A protein surface that mixes hydrocarbon side chains, charged groups and exposed backbone poses a chemical problem: a binder has to cover the nonpolar parts while compensating any polar group it strips of water. Here that surface belonged to an RNA polymerase alpha subunit C-terminal domain-containing protein from Bacillota, and the binder was a nanobody.

The target sequence, possibly a single domain of the protein: METFYKPLTPAFRSDITAGIHKNMTELNACQPNALVNIQKIGLIQLEKLINALPDGYPIPLERRSGE

The starting nanobody: QWQLVESGGGLVQAGGSLRLSCTASGFTDKIKSMGWYRQTAGNEREWVAFIVQDVFLIYADSVKGRFTISRDNAKNTVYLQMNSLKPEDTAVYYCAANVIKWGSGTHWGQGTPVTVSS

Predicted structure:
């Protein structure tokens, strides 16, 4: 695993939030249980954080190296 | 109507200090983050320091260790203590706030100019 940083441009912010909403839709289709509910809470908090960060904030990302 | 009012800018020699303040008023939505961007002539605004979700302090790499963001106990005023100032810190500093309502965009103050002479 290799860490690199991507600035949180408006377009990247939009991509992240679209991915959050897609994952939330998948979780809403699951049978409710404690694990599903914890994941939903985590996504809600992540979206709040993404919306509170300034434009250009360096987002750490990981990619696989040596695959 | 919401307001962000900056103060504390001015002219200072390199190595000096300035303290910026920003007071928010009239916001109907809860503020999720407050802080500063800065802008030099011919360039885009860049973020400098933010208080995020009332607990996380974040700084641009270029100012870490020199600038400190803090908040008044009343929680509607944030401060930027700028120490060890360099000529490259010369910019217009804009107070900025982000609110809980997604899609509202960043709320901006009018800016306070800071000039650091060598």
């Amino acid at each position: 695993m290799e860490t690199f940083y991507k600035p949180l441009t408006p377009a990247f912010r939009s991509d992240i939030t679209a991915g959050i909403h897609k994952n939330m839709t998948e979780l809403n289709a699951c049978q409710p249980n404690a694990l599903v509910n914890i994941q939903k809470i985590g996504l809600i908090q992540l979206e709040k954080l993404i919306n509170a960060l300034p434009d250009g904030y360096p987002i750490p990302l990981e990619r696989r190296s040596g695959e | 109507q919401w307001q962000l009012v900056e103060s504390g800018g001015g002219l200072v020699q390199a190595g000096g200090s300035l303290r910026l303040s920003c007071t928010a008023s009239g916001f109907t939505d809860k503020i999720k983050s407050m802080g500063w961007y800065r802008q030099t002539a011919g360039n885009e605004r860049e973020w400098v320091a933010f208080i995020v979700q009332d607990v996380f302090l974040i700084y641009a790499d270029s100012v870490k260790g020199r600038f400190t963001i803090s908040r008044d106990n009343a929680k509607n005023t944030v401060y930027l203590q700028m120490n060890s100032l360099k000529p490259e810190d010369t910019a217009v500093y804009y107070c900025a706030a982000n609110v809980i309502k997604w899609g509202s965009g960043t709320h901006w103050g009018q800016g306070t100019p800071v000039t650091v002479s060598s």

All structures were computed, and each verdict on binding was a prediction from a modeled interface, not a measurement. Numbering ran sequentially along each chain and followed no antibody scheme. Each mutant was made from and compared with the reference, the best design up to that point.

## Mutant 1: position 52

The first mutation was V to L at position 52, in the binder's CDR2 loop. The starting design had no reliable placement on the target, so the valine had no assignable contacts. The mutant underperformed in silico. Its placement was also uncertain, leaving no structural explanation.

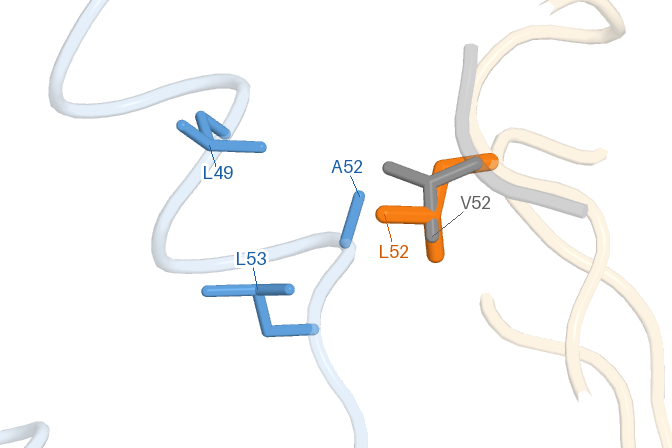
V to L at binder position 52, with the old side chain in gray, the new one in orange, and target L49, A52 and L53 in blue. Only one of the repeated predictions is pictured each time, with dashes for its possible hydrogen bonds; the text counts only contacts that most of the models share.

## Mutant 2: positions 102 and 105

W to P at position 102 was paired with G to K at position 105, both CDR3 sites without known partners. Predicted binding was essentially unchanged, and the start remained the reference. The model still could not settle how the chains met.

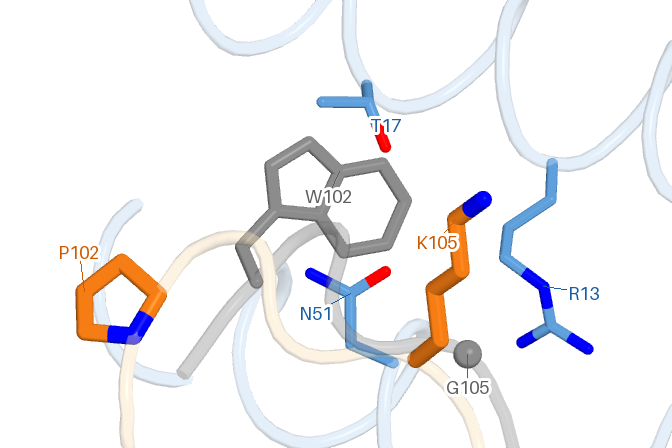
W to P at position 102 and G to K at position 105, with target R13, T17 and N51.

## Mutant 3: position 98

Another CDR3 residue with undefined contacts was changed, N to R at position 98. Predicted affinity increased greatly, and this mutant became the reference.

A well-defined complex now appeared. The arginine formed a salt bridge with target D55 and a hydrogen bond to the backbone of target N51, and lay against target R13 despite their shared positive charge. Its long reach and multiple hydrogen-bond donors probably anchored the loop well enough to outweigh that repulsion.

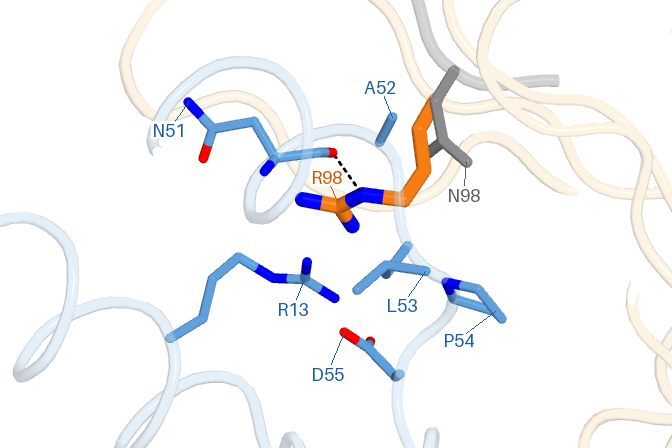
N to R at position 98, with target R13, N51 and D55.

## Mutant 4: positions 33 and 102

S to L at position 33, in CDR1, accompanied W to M at position 102. The serine had rested against target A52 and hydrogen-bonded to its backbone, while the tryptophan grazed target H21 and E47. The calculation strongly disfavored the pair, and no dependable complex remained. Leucine could not make the serine's bond and may have crowded the site, though its effect was not isolated.

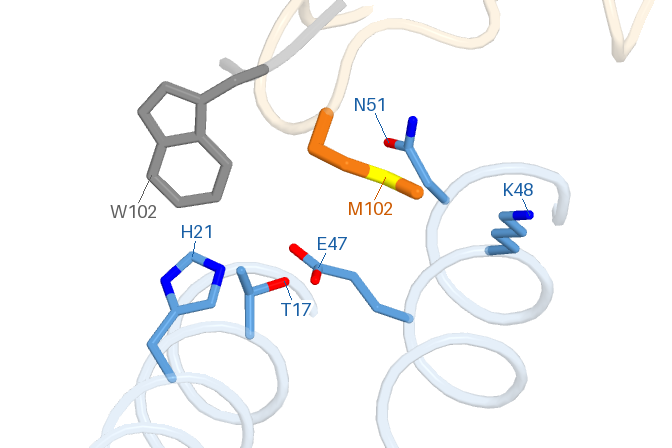
W to M at position 102, with target H21, E47 and N51.

## Mutant 5: position 53

Q to L at position 53 replaced a CDR2 glutamine that leaned on target L49. The mutation was predicted to be tolerated, with no clear gain, and the reference stayed. Leucine reached target A52 as well as L49, but the added nonpolar contact apparently counted for little alone.

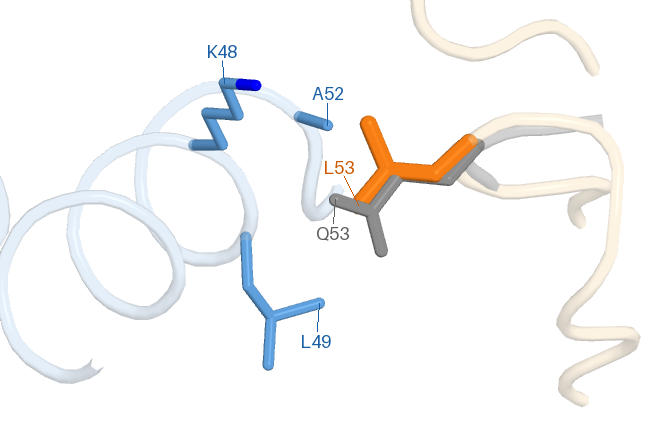
Q to L at position 53, with target K48, L49 and A52.

## Mutant 6: positions 50 and 106

This mutant combined F to W at position 50 with T to H at position 106. The phenylalanine had covered target P54, and the threonine brushed target D55. Predicted binding was sharply reduced.

Both new rings touched target P54, the tryptophan hydrogen-bonding to the target backbone at A52 and the histidine at D55, while binder Q53 lost target L49. The larger rings may have shifted the fit, but the contacts did not explain so large a penalty.

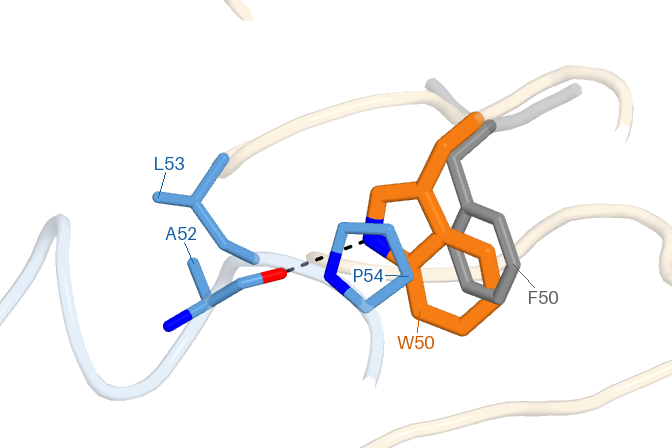
F to W at position 50, with target A52, L53 and P54.

## Mutant 7: position 58

I to T at position 58 altered a CDR2 residue that spanned target P54 and Y57. Predicted affinity decreased. Threonine kept only Y57, and binder Y37 also lost target P54, although binder F56 gained target Y57. The shorter, more polar side chain probably left the proline ring less well covered.

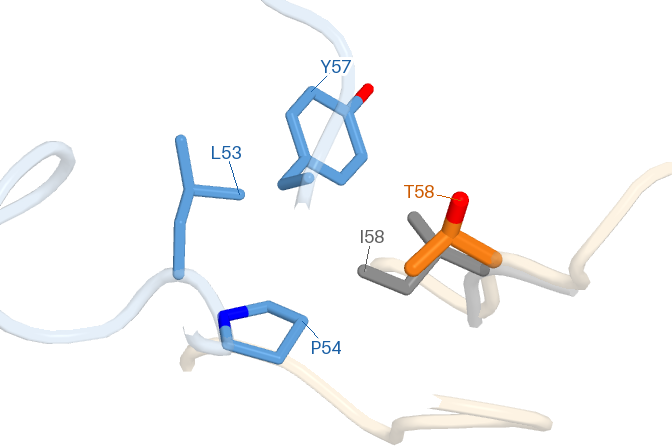
I to T at position 58, with target L53, P54 and Y57.

## Mutant 8: positions 33 and 98

S to M at position 33 came with R to W at position 98. The serine had bonded to target A52, and the arginine engaged target R13, N51 and D55. The mutant underperformed badly in silico and could not be positioned reliably. Loss of the salt bridge was a plausible cause, though bulk at position 33 could have contributed.

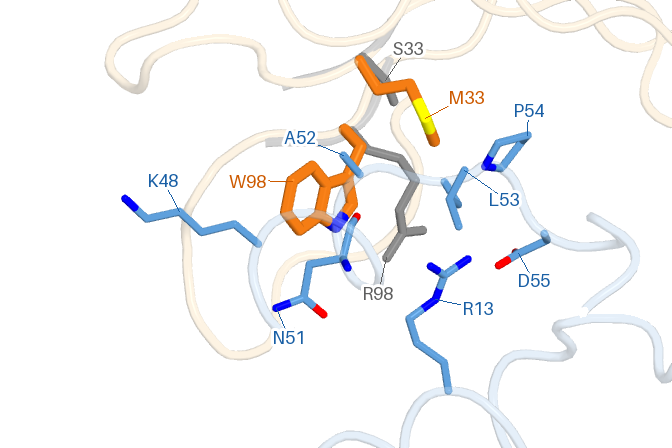
R to W at position 98 and S to M at position 33, overlaid on the earlier design's pose, with target R13, N51, A52 and D55.

## Mutant 9: positions 53, 100 and 102

Q to L at position 53 was joined by I to D at position 100 and W to P at position 102. The glutamine had contacted target L49, the isoleucine had no lasting partner, and the tryptophan skimmed target H21 and E47. The combination was favored by the calculation, and all three mutations entered the reference.

Leucine again met target L49 and A52, while neither new CDR3 residue held a steady contact. Since leucine alone had been neutral, the CDR3 changes may have helped through loop shape or charge, but no single mutation could be credited.

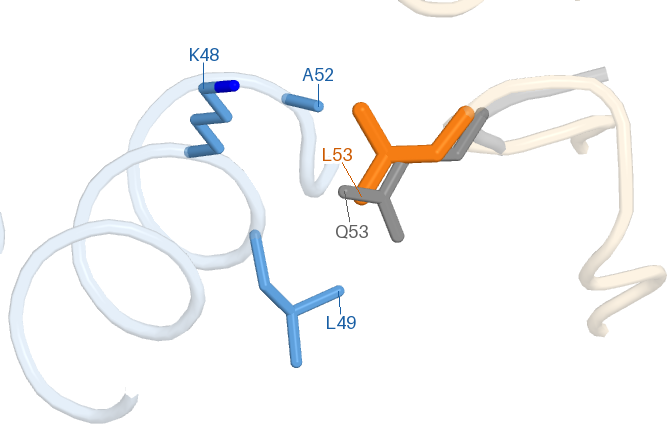
Q to L at position 53, shown with target K48, L49 and A52.

## Mutant 10: positions 52 and 53

Two neighbors changed, V to L at position 52 and L to M at position 53. The valine had sat against target A52 and L53, and the original leucine against target L49 and A52. The pair was predicted to be damaging.

Position 52 kept its partners, but methionine lost target A52, and binder W47 lost its hydrogen bond to the backbone of target G56. Longer side chains may have nudged the surfaces out of register.

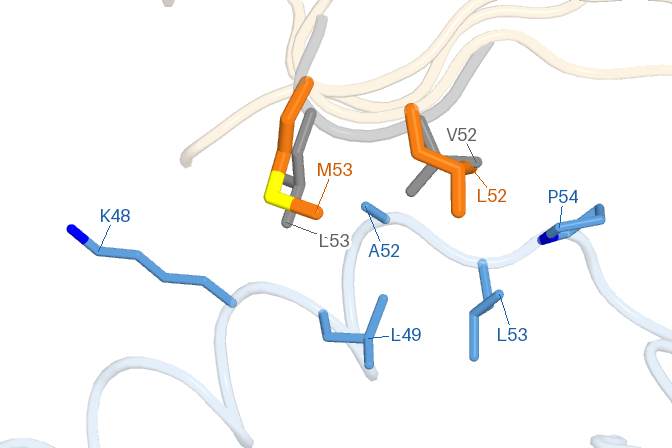
V to L at position 52 and L to M at position 53, with target L49, A52 and L53.

## Mutant 11: positions 52 and 106

V to Y at position 52 was combined with T to R at position 106. The valine had nestled against target A52 and L53, and the threonine lay at the edge of target D55. Predicted affinity fell steeply, and the modeled arrangement became uncertain. Tyrosine may have been too large for the valine's space, but either mutation could have been responsible.

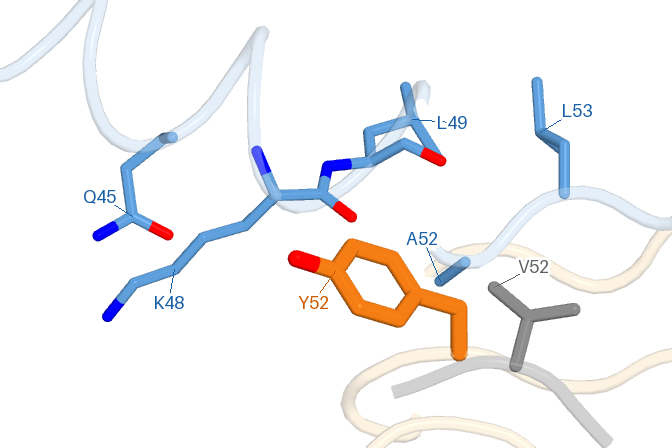
V to Y at position 52, with target L49, A52 and L53.

## Mutant 12: position 98

R to F at position 98 exchanged the residue contacting target R13, N51 and D55. This single mutation was heavily disfavored by the calculation, and no trustworthy complex emerged. Phenylalanine offered bulk without charge or side-chain hydrogen bonds, which suggested that arginine's polar chemistry was what mattered.

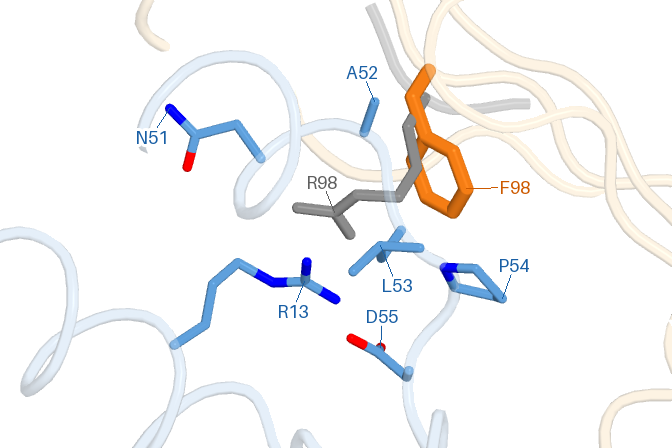
R to F at position 98, superimposed on the earlier design's pose, with target R13, N51 and D55.

## Mutant 13: positions 32, 33 and 103

The mutations were K to S at position 32, S to G at position 33 and G to D at position 103. The lysine had grazed target A52, the serine bonded to it, and the glycine had no regular partner. Predicted binding was about unchanged, so the reference was retained.

Binder G33 lost the hydrogen bond, S32 lightly touched target N51 and A52, and D103 stayed unengaged. New hydrogen bonds to target N51 from binder R98 and the V99 backbone may have compensated, along with binder L53 reaching target K48.

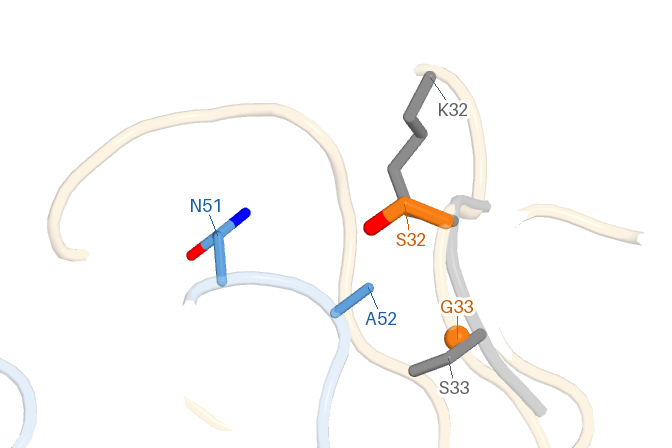
S to G at position 33 and K to S at position 32, with target N51 and A52.

## Mutant 14: positions 58 and 98

I to R at position 58 accompanied R to E at position 98. The isoleucine had covered target P54 and Y57, and the arginine paired with target D55. The mutant was predicted to be severely damaging and had no settled placement. Glutamate probably repelled target D55, and a charge at position 58 may have suited its nonpolar partners poorly.

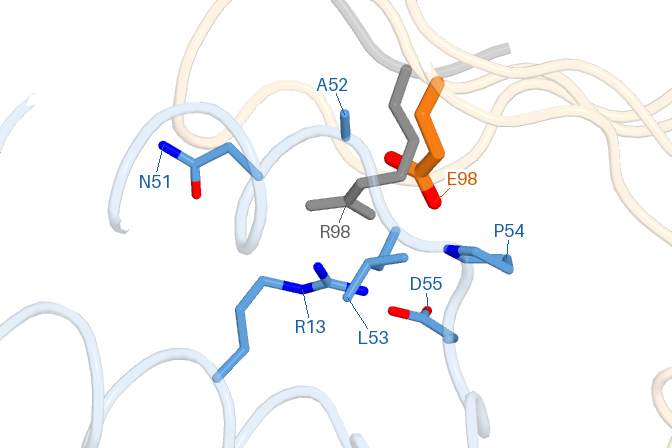
R to E at position 98, with target R13, N51 and D55.

## Mutant 15: position 52

V to G at position 52 removed the side chain facing target A52 and L53. Predicted affinity decreased greatly. Glycine made no persistent contact, and binder L53 lost target L49 and A52. New contacts from binder F56 to target A52 and binder T106 to target D55 did not compensate. Valine seemed both to fill space and to support its neighbor.

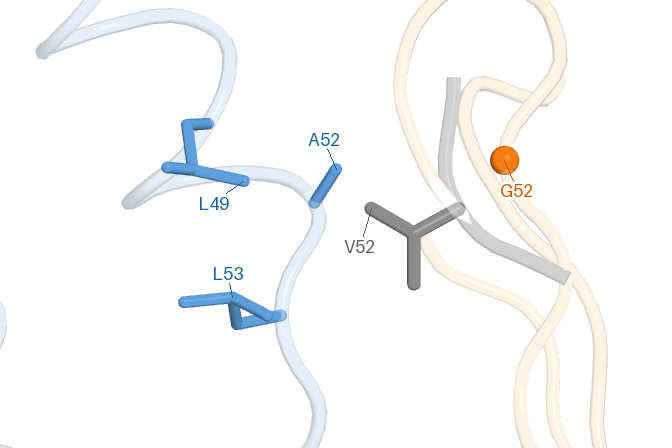
V to G at position 52, with target L49, A52 and L53.

## Mutant 16: positions 33, 53 and 58

Three aromatic rings were introduced: S to Y at position 33, L to Y at position 53 and I to F at position 58. Between them, the old residues had contacted target L49, A52, P54 and Y57. The mutant underperformed by a wide margin in silico and lacked a credible binding geometry. Crowding was likely, but could not be traced to one ring.

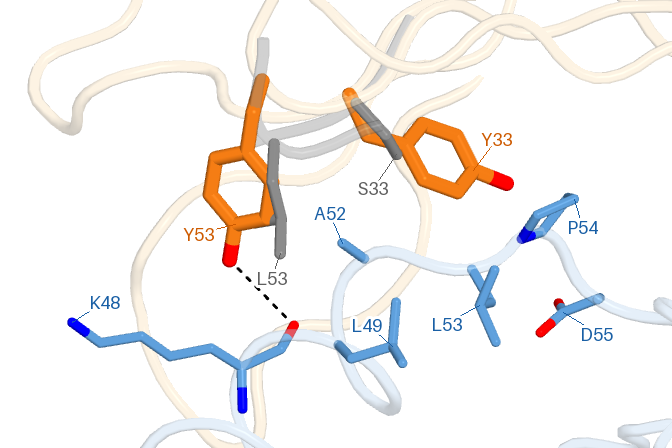
S to Y at position 33 and L to Y at position 53, with target K48, L49 and A52.

## Mutant 17: positions 50, 52 and 106

F to Y at position 50, V to Q at position 52 and T to R at position 106 came together. The first two sites had covered target A52, L53 and P54, and the third brushed target D55. The calculation strongly disfavored the set, and the complex became ill-defined. Polar groups on a nonpolar patch may have been costly, as may the arginine.

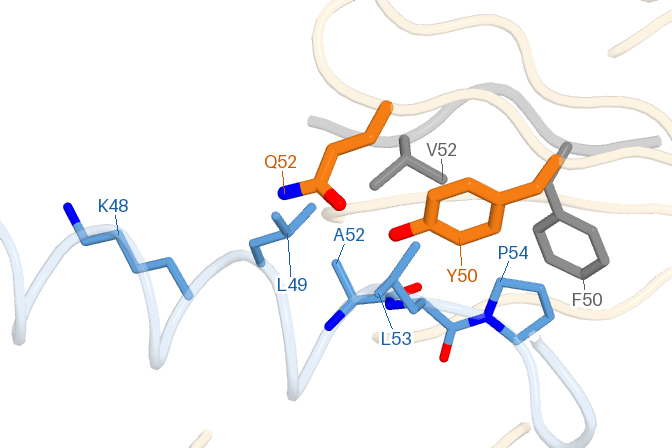
V to Q at position 52 and F to Y at position 50, laid over the earlier design's pose, with target A52, L53 and P54.

## Mutant 18: position 106

T to L at position 106 changed a residue in only glancing contact with target D55. Predicted binding was greatly reduced. Leucine found no stable partner, while binder K32 gained target N51 and binder R98 gained target A52. These contacts did not explain the drop, though a small polar residue may have helped shape CDR3.

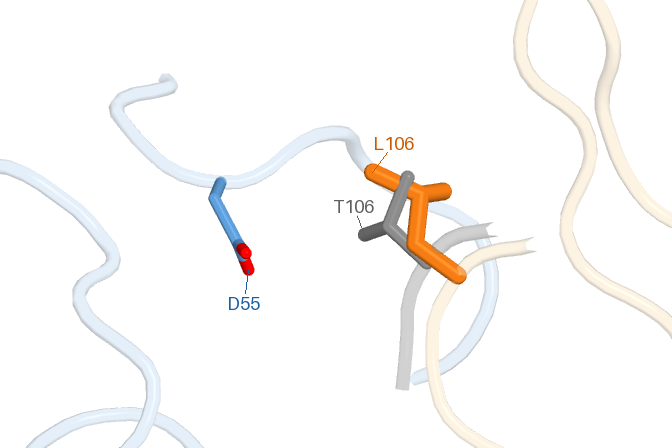
T to L at position 106, with target D55.

## Mutant 19: positions 32 and 56

K to S at position 32 was paired with F to M at position 56. The lysine had just reached target A52, and the phenylalanine had no consistent contact. The pair was predicted to be advantageous and became the reference.

Serine likewise only grazed target A52, but methionine settled against target L49. Its flexible chain may have reached a surface that the rigid ring could not, although neither mutation was tested alone.

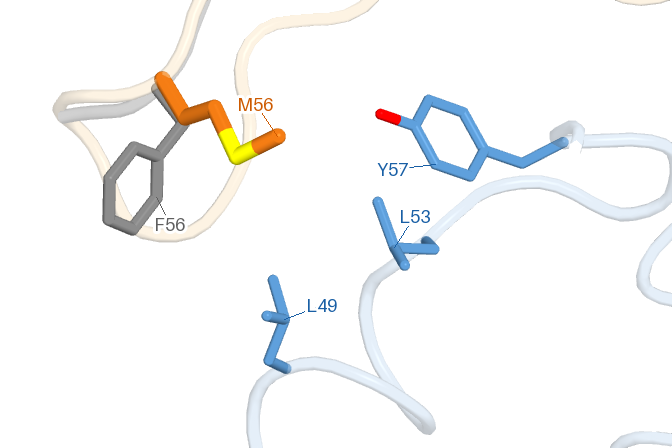
F to M at position 56, with target L49, L53 and Y57.

## What the predictions favored

Mutant 19 was the best design overall and far outperformed the start in silico. It carried forward R98 from mutant 3 and L53, D100 and P102 from mutant 9, and added S32 and M56.

Its sequence: QWQLVESGGGLVQAGGSLRLSCTASGFTDKISSMGWYRQTAGNEREWVAFIVLDVMLIYADSVKGRFTISRDNAKNTVYLQMNSLKPEDTAVYYCAARVDKPGSGTHWGQGTPVTVSS

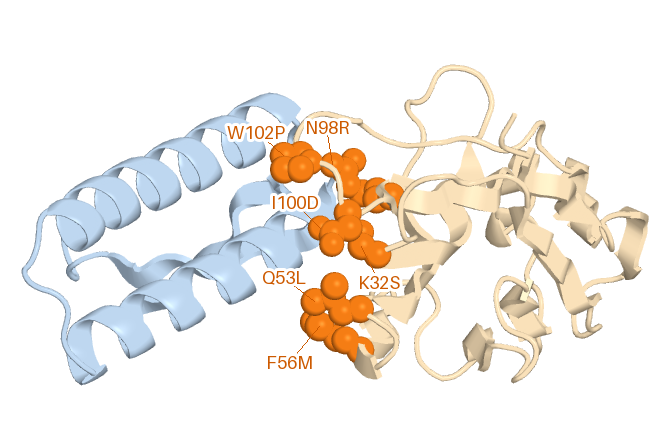
The whole final complex, with the target in pale blue, the binder in pale orange, and side chains that differ from the start as orange spheres.

Above all, the predictions favored arginine at binder position 98, pairing with target D55 and the backbone of target N51. Around it they favored a closely fitted nonpolar surface. Binder V52, L53 and M56 covered target L49, A52 and L53, while binder F50, I58 and the framework residues Y37 and W47 gathered around target P54. Binder S33, Y37 and W47 hydrogen-bonded to the target backbone at A52, D55 and G56, respectively, although the two framework residues were never varied.

The calculations preferred valine to both larger and smaller residues at position 52, isoleucine to threonine at 58, and threonine at 106 despite its slight contact. Bulky residues at 33 and replacements for F50 appeared only in disfavored combinations, so the case against them was less direct. The predicted recipe was to keep the arginine, keep positions 33 and 106 small, and meet the nonpolar patch with matching hydrophobic side chains, avoiding extra bulk, cavities and added charge there.